# Shaping a minibinder for the FHA-like domain of APLF

An arginine stands on a loop of the target, offering both a charged tip for hydrogen bonds and a hydrocarbon stem for other side chains to lean on. The target is the FHA-like domain of mouse aprataxin and PNK-like factor (APLF), and our binder has 68 residues. Every structure and outcome here is a computed prediction, untested by experiment.

Target sequence: MPSDFFLQPLDGGPRVPVGPGQTVIGRGPLLGITDKRVSRRHAILEVVDSQLRIKPIHRNPCFYQSSEKSQHSPMETQVWSQLHPGDSFSLLLDKYAFRVFSAESEVE

Starting binder: STYELFPVFDEDGTVYLYVLLDDGSFFGLYAKIPAELRSAKAEKKAAKKLKKIAKKIMKKLGYKNKND

Backbone model:
């Protein structure tokens, strides 16, 4: 079954599929990040009931940017936040930003 | 005009402090902690020092902390 969601790196590069359930993200091969300011266990993505949410789990924050704003906002650690298609998050203020896309962009 | 501060801790002992302005621009301060002195306490102390410096700079520039 194909993934319900994909991450599009905003600095270019291939989309990253997000499978069902929980996926730990951070420094490592999944996102191609080697920067030590990003933890190997930086956040958890969770896909349940065709919804995607993110929980930062490291003391270094993640950042959220809605599709309507250019301003980044820090996310509260250990708190789940829903990500809607078109939203972006990043693992540093100015780097490693990803836009969320739904694979089922038209299902009514 | 407003600003917001967030520390970021590098695994090689550098403490960064990012200063995010309300127009989306930013700058950073940093402090390195020698390997033999690294601890959670030292990192917290360094972050506090950086925050004091940033607040002084931003006050002189007429900015308000977003959380004040």
């Amino acid at each position: 079954m194909p993934s319900d969601f994909f991450l599009q790196p905003l600095d270019g590069g291939p989309r990253v599929p997000v499978g069902p359930g929980q996926t730990v993200i951070g420094r490592g091969p999944l996102l191609g990040i080697t920067d030590k300011r990003v933890s190997r266990r930086h956040a958890i993505l969770e896909v349940v009931d065709s919804q995607l949410r993110i929980k930062p789990i490291h003391r270094n924050p993640c950042f959220y940017q809605s599709s309507e704003k250019s301003q980044h906002s820090p996310m509260e650690t250990q708190v789940w936040s829903q990500l809607h298609p078109g939203d972006s998050f990043s693992l540093l203020l100015d780097k490693y930003a990803f836009r969320v896309f739904s694979a089922e962009s038209e299902v009514e | 005009s407003t600003y917001e501060l967030f520390p970021v801790f590098d695994e090689d002992g550098t403490v960064y402090l990012y200063v995010l302005l309300d127009d989306g621009s930013f700058f950073g301060l940093y402090a390195k902690i020698p390997a033999e002195l690294r601890s959670a306490k030292a990192e917290k102390k360094a972050a506090k020092k950086l925050k004091k410096i940033a607040k002084k700079i931003m006050k002189k520039l007429g900015y308000k902390n977003k959380n004040d």

That arginine, Arg37, meets the binder's Val8, Asp10, Tyr16 and Tyr18. Binder Phe6 rests on a hydrophobic patch of target Pro61, Phe63 and Pro74, while binder Tyr18, Leu20 and Phe26 gather around target Leu93. Binder Glu11 and Glu43 form salt bridges with target Arg27 and Arg59, respectively. Each step alters the best design so far, our working design, and is judged against it.

## 1. F6I and Y18F

Can F6I with Y18F be regarded as beneficial for engaging the target? Yes, the pair is predicted to help, and we keep both.

On the binder's first strand, Ile6 covers the same patch as phenylalanine did. On the second, Phe18 stays against target Leu93 but lacks the hydroxyl that bonded to Arg37. That bond seems dispensable, though neither change can be credited alone.

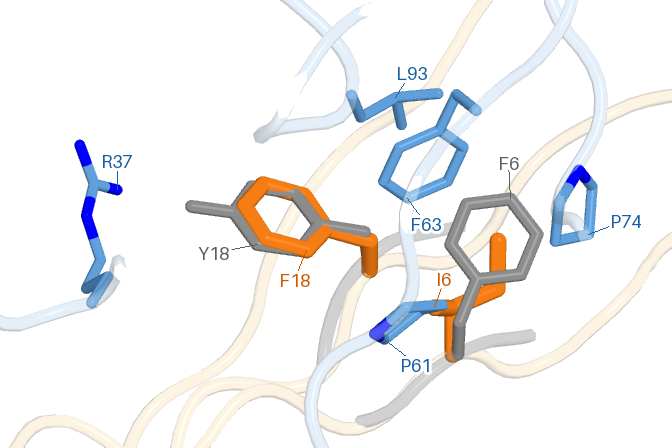
F6I and Y18F, with old side chains gray and new ones orange, beside target Arg37, Pro61, Phe63, Pro74 and Leu93 in blue. The close-ups each come from a single predicted structure, whose polar contacts are dashed; some don't hold up in repeat predictions, and the text doesn't count them.

## 2. D10Q and D12W

What do you expect D10Q and D12W to do to complex formation? It is predicted to be strongly disfavoured, so neither stays.

Binder Asp10, on the first strand, lies against target Lys36 and Arg37, albeit near the like-charged Asp35; the binder's loop residue Asp12 only grazes Lys36. The variant cannot be placed reliably. Removing negative charge beside a basic loop may be responsible, as may tryptophan's bulk.

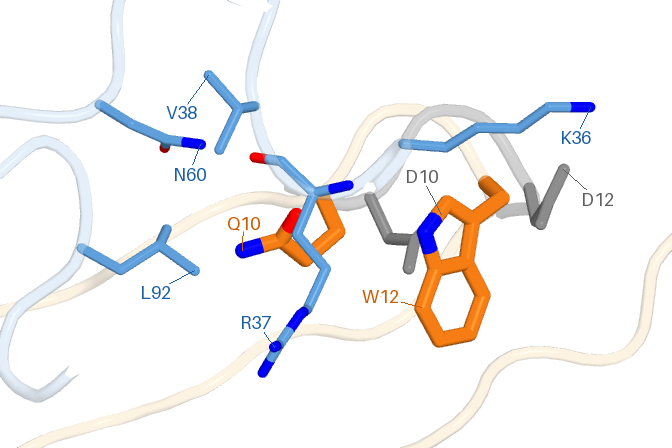
D10Q and D12W with target Lys36, Arg37, Val38, Asn60 and Leu92.

## 3. G28K and N65D

Is the variant with G28K and N65D a weaker or stronger partner? Slightly stronger, the prediction suggests, and it becomes the working design.

Gly28, on the binder's third strand, has no lasting contact, whereas lysine brings a positive charge near target Arg37. Loop position 65 stays unengaged. Like charges ordinarily repel, so the contacts do not explain the gain.

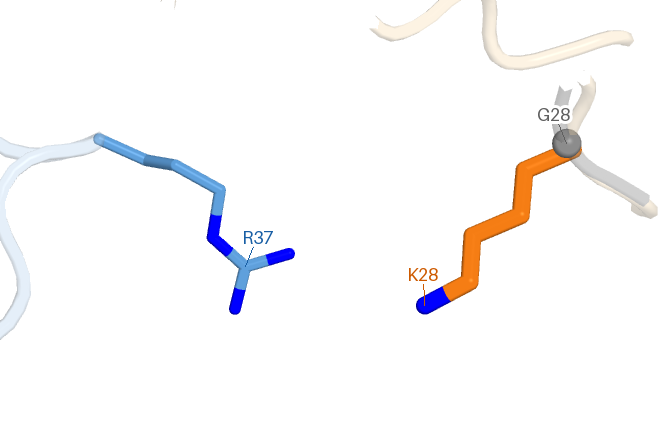
G28K beside target Arg37.

## 4. Y16Q

Does the Y16Q variant outperform the working design in binding? It does, slightly, as modelled, and we keep it.

On the second strand, a tyrosine leaning on target Arg37 becomes a glutamine that hydrogen-bonds to it, an amide oxygen being a natural partner for arginine. Binder Phe18 also gains contact with target Asp94, and binder Lys28 forms a salt bridge to that aspartate, so some benefit may be indirect.

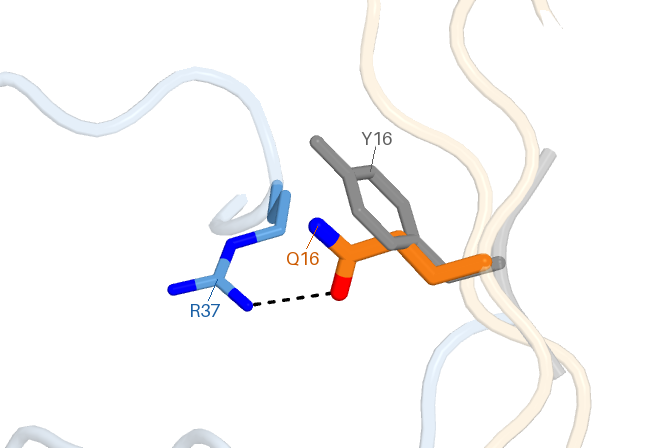
Y16Q beside target Arg37.

## 5. N67F

Is N67F beneficial for engaging the target? No, it is predicted to be inconsequential, and Asn67 stays.

Neither side chain holds on to the target from this loop near the binder's end, so the ring apparently has no target surface to cover.

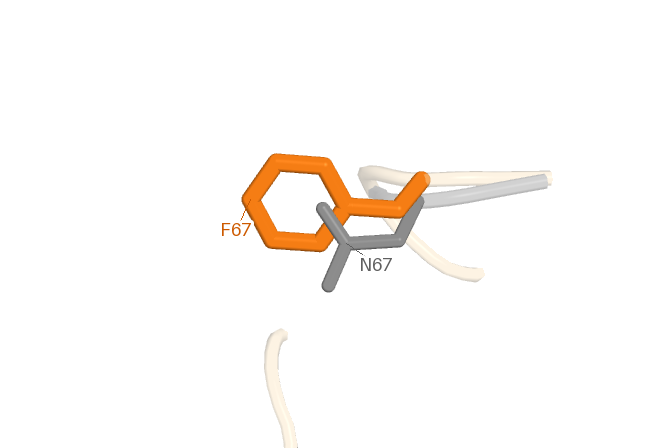
N67F, with no target residue close enough to draw.

## 6. E36G and L61E

How should E36G with L61E affect complex formation? It is predicted to be disfavoured, and we drop both.

Neither binder position engages the target before or after, leaving the contacts uninformative. Glycine might loosen the loop at 36, or glutamate might unsettle the helix's packing at 61.

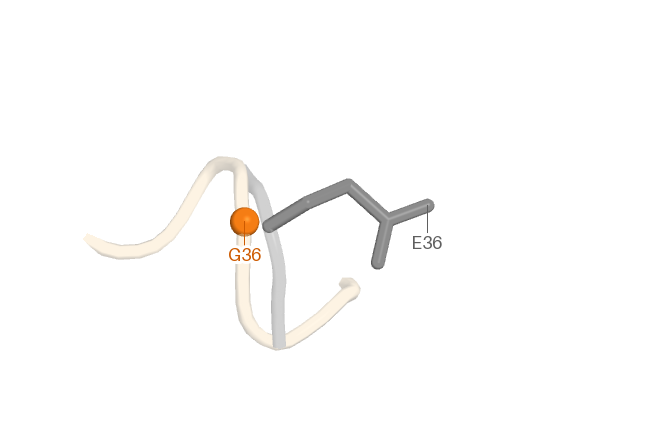
E36G, with no target residue within drawing range.

## 7. I6M and D22I

Do I6M and D22I make a weaker or stronger partner? Much weaker, by prediction, so the working design stands.

Binder Met6 still reaches target Phe63 and Pro74 but loses Pro61, and binder Leu20 parts from target Leu93. Loop position 22 keeps its backbone hydrogen bond to target Gln71. Flexible methionine may fit the patch less snugly than branched isoleucine, though D22I could share the blame.

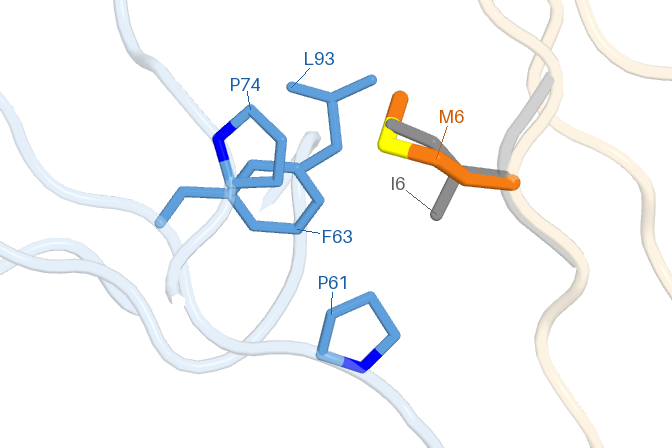
I6M with target Pro61, Phe63, Pro74 and Leu93.

## 8. I6H and G24H

Would you say the variant with I6H and G24H outperforms the working design? No, its predicted binding falls far short, and we discard it.

The binder's third-strand Gly24 only brushes target Gln71, while histidine rests against it and adds a hydrogen bond. Binder Phe9 also settles against target Asn60. Yet His6 loses target Pro61, and binder Asp10, Leu20 and Asp23 let go of Lys36, Leu93 and Gln71, respectively. A polar ring may suit the hydrophobic patch poorly, although the changes are not separated.

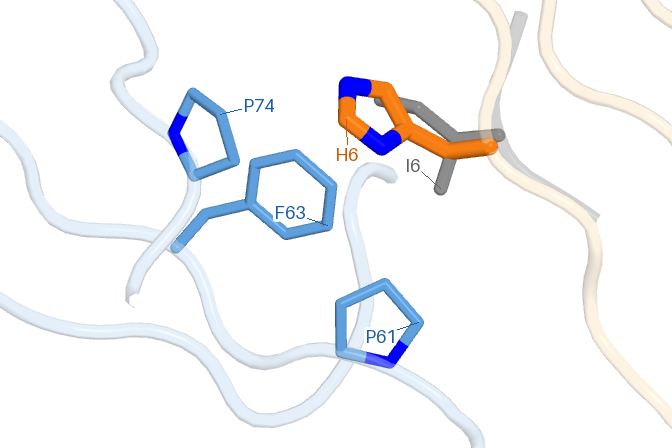
I6H with target Pro61, Phe63 and Pro74.

## 9. D23M and K28R

Can we count D23M with K28R as beneficial? No, the pair is predicted to be highly detrimental, and neither is kept.

In the working design, the loop residue Asp23 makes a backbone hydrogen bond with target Gln71, and Lys28 pairs with target Asp94. The variant has no trustworthy placement. Perhaps aspartate shapes the loop, or the larger arginine sits badly beside target Arg37.

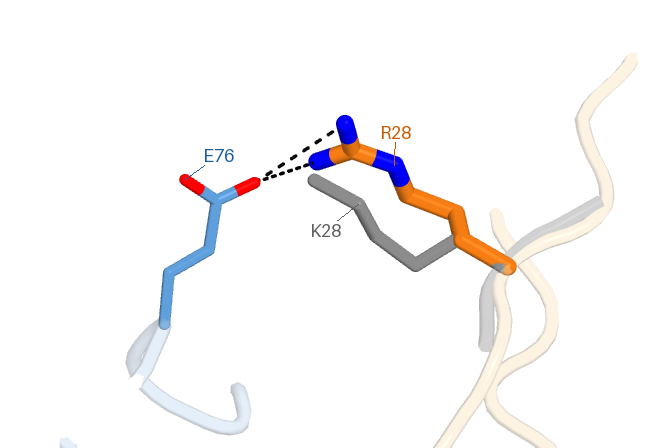
K28R with target Glu76, the old binder laid onto the new pose.

## 10. F9N and F18I

What is your forecast for complex formation with F9N and F18I? It is predicted to be heavily disfavoured, so both phenylalanines remain.

Binder Phe9, on the first strand, lies against target Arg59 and makes a backbone hydrogen bond with Asn60; binder Phe18 covers target Leu93 and Asp94. Without them, no dependable arrangement emerges. The smaller replacements plausibly cannot supply such broad packing surfaces.

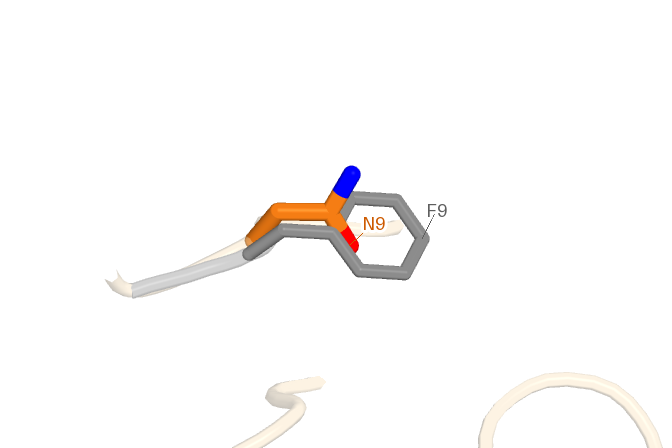
F9N, the old binder laid onto the new pose, with no target residue near enough to show.

## 11. V8Y and F9Y

Is a binder carrying V8Y and F9Y a weaker or stronger partner? Far weaker, the prediction indicates, and we set it aside.

The binder's first-strand Val8 nestles against target Arg37 and Asn60, next to where Phe9 meets Arg59. With tyrosines, the binder's position becomes uncertain. Crowding at position 8 is a reasonable guess, but the new hydroxyl at 9 may also matter.

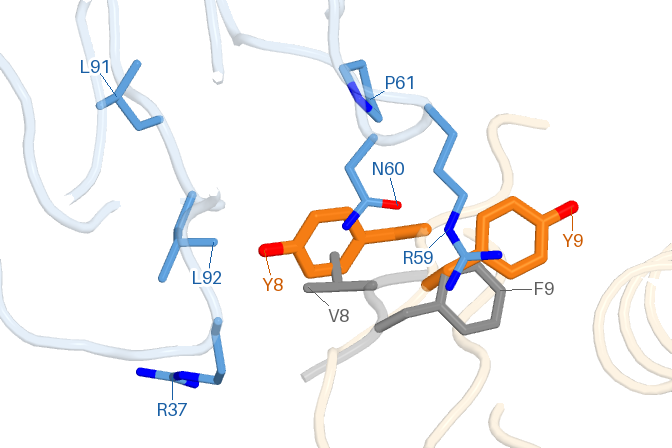
V8Y and F9Y with target Arg37, Arg59, Asn60, Pro61, Leu91 and Leu92.

## 12. K28T and A31V

Is it fair to say that K28T with A31V outperforms the working design? No, predicted binding is on par, and neither is adopted.

On the binder's third strand, Thr28 gives up both the salt bridge to target Asp94 and the repulsive proximity to Arg37, effects that may cancel. Position 31 engages the target in neither form.

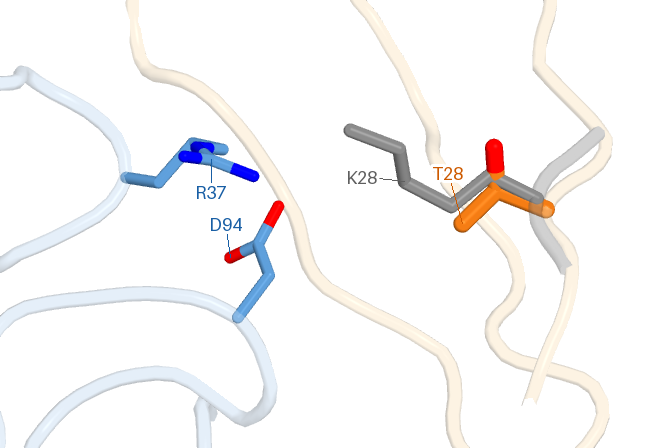
K28T with target Arg37 and Asp94.

## 13. Y30S and R38I

Are Y30S and R38I beneficial for engaging the target? Yes, together they are predicted to be, and both join the working design.

Neither binder position, 30 on the third strand or 38 in a loop, makes a persistent target contact before or after. The interface offers no explanation; an effect on the binder's own fold is possible.

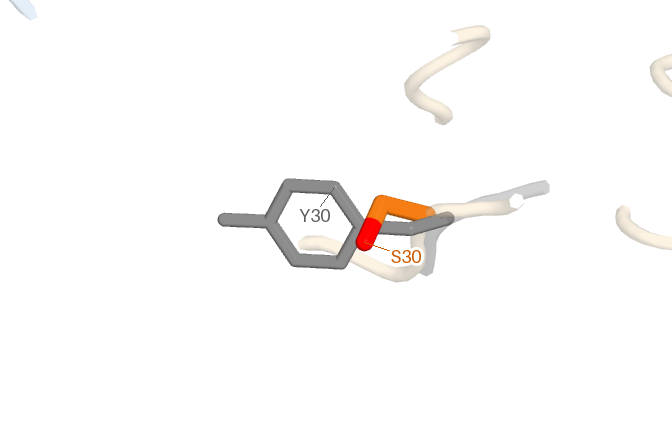
Y30S, with no target residue close enough to appear.

## 14. L37K

What should L37K do to complex formation? It is predicted to leave it essentially unaffected, so leucine stays.

This binder loop position remains off the interface. The backbone hydrogen bonds of binder Asp22 and Asp23 with target Gln71 disappear, suggesting that they contribute little.

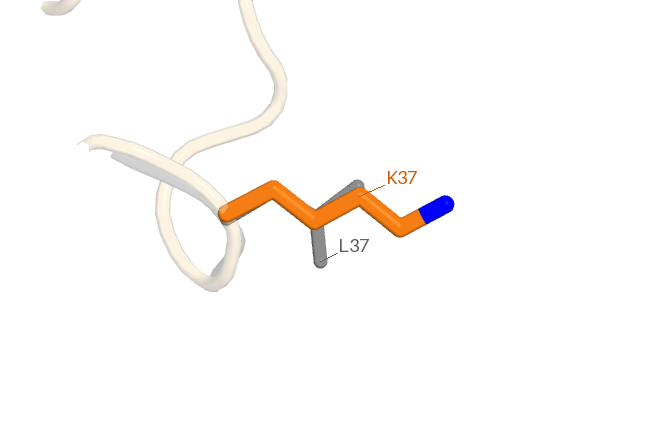
L37K, with no target residue near enough to draw.

## 15. P7W and L20I

Do P7W and L20I give a weaker or stronger partner? Much weaker, as computed, and we keep neither.

On the binder's first strand, Trp7 merely skims target Asn60 and Pro61, as proline did; on the second, Ile20 still meets Leu93. Binder Phe18 loses target Asp94, and binder Asp22 loses Gln71. However, binder Asp12 gains a salt bridge to target Lys36, and binder Asp10 escapes the charge of Asp35. These mixed shifts hardly explain so large a loss, though the sheet's shape may be disturbed.

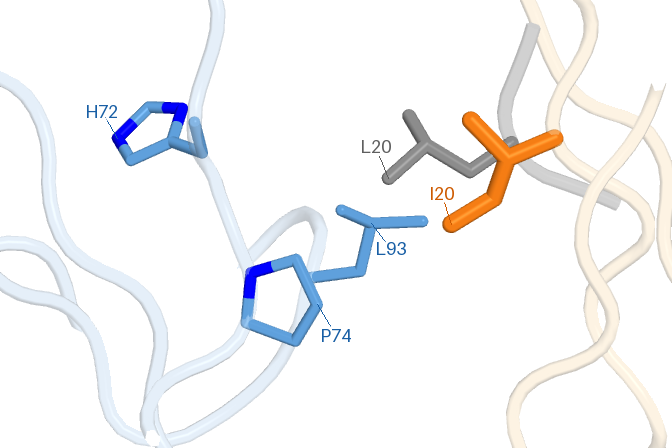
L20I with target His72, Pro74 and Leu93.

## 16. F18D and E43R

Does the variant with F18D and E43R outperform the working design? No, it is predicted to underperform by a wide margin, and it is dropped.

The variant finds no convincing position on the target. Binder Asp18 would replace a ring with negative charge beside target Leu93 and Asp94, while Arg43, on the binder's helix, would turn the salt bridge with target Arg59 into repulsion. Either could account for the loss.

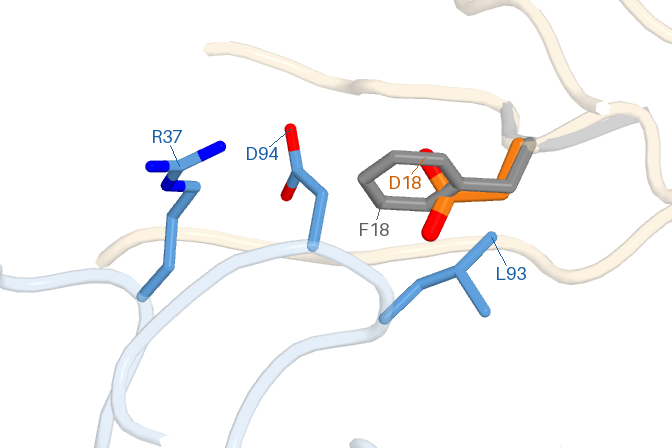
F18D with target Arg37, Leu93 and Asp94.

## What this target wants from a binder

The best design is that of step 13, carrying F6I, Y16Q, Y18F, G28K, Y30S, R38I and N65D. It is predicted to be a far better partner than the start, with a confidently modelled interface.

Final binder: STYELIPVFDEDGTVQLFVLLDDGSFFKLSAKIPAELISAKAEKKAAKKLKKIAKKIMKKLGYKDKND

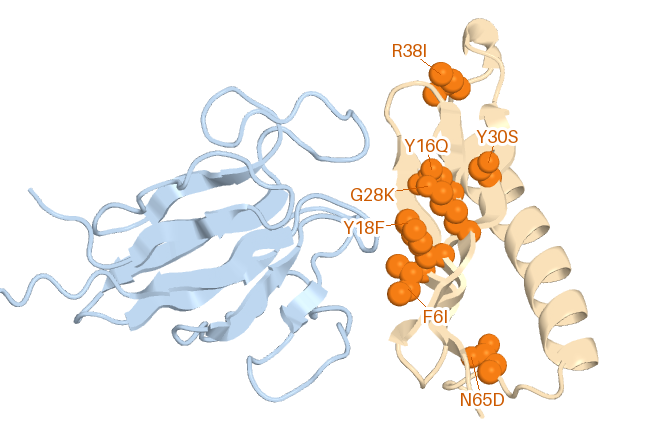
The whole final complex, with the target pale blue, the binder pale orange and side chains that differ from the start as orange spheres.

The predictions favour a binder sheet with closely fitted nonpolar side chains: isoleucine at 6 on target Pro61, Phe63 and Pro74, compact valine at 8, phenylalanine at 9 against Arg59, and the binder's Phe18, Leu20 and Phe26 around Leu93. Around these they favour polar partners for the target's basic residues: Asp10 beside Lys36 and Arg37, Glu11 for Arg27, Glu43 for Arg59 and, by a slight margin, Gln16 for Arg37. Binder Glu11 and Phe26 are never varied, so their case rests on contacts alone. The salt bridge from binder Lys28 and the bonds to target Gln71 look optional.

The predictions argue against methionine or histidine at binder position 6, large rings at 7 or 8, losing the rings at 9 and 18, and removing the acids at 10 and 43. Each of these warnings comes from paired changes, so each remains an inference.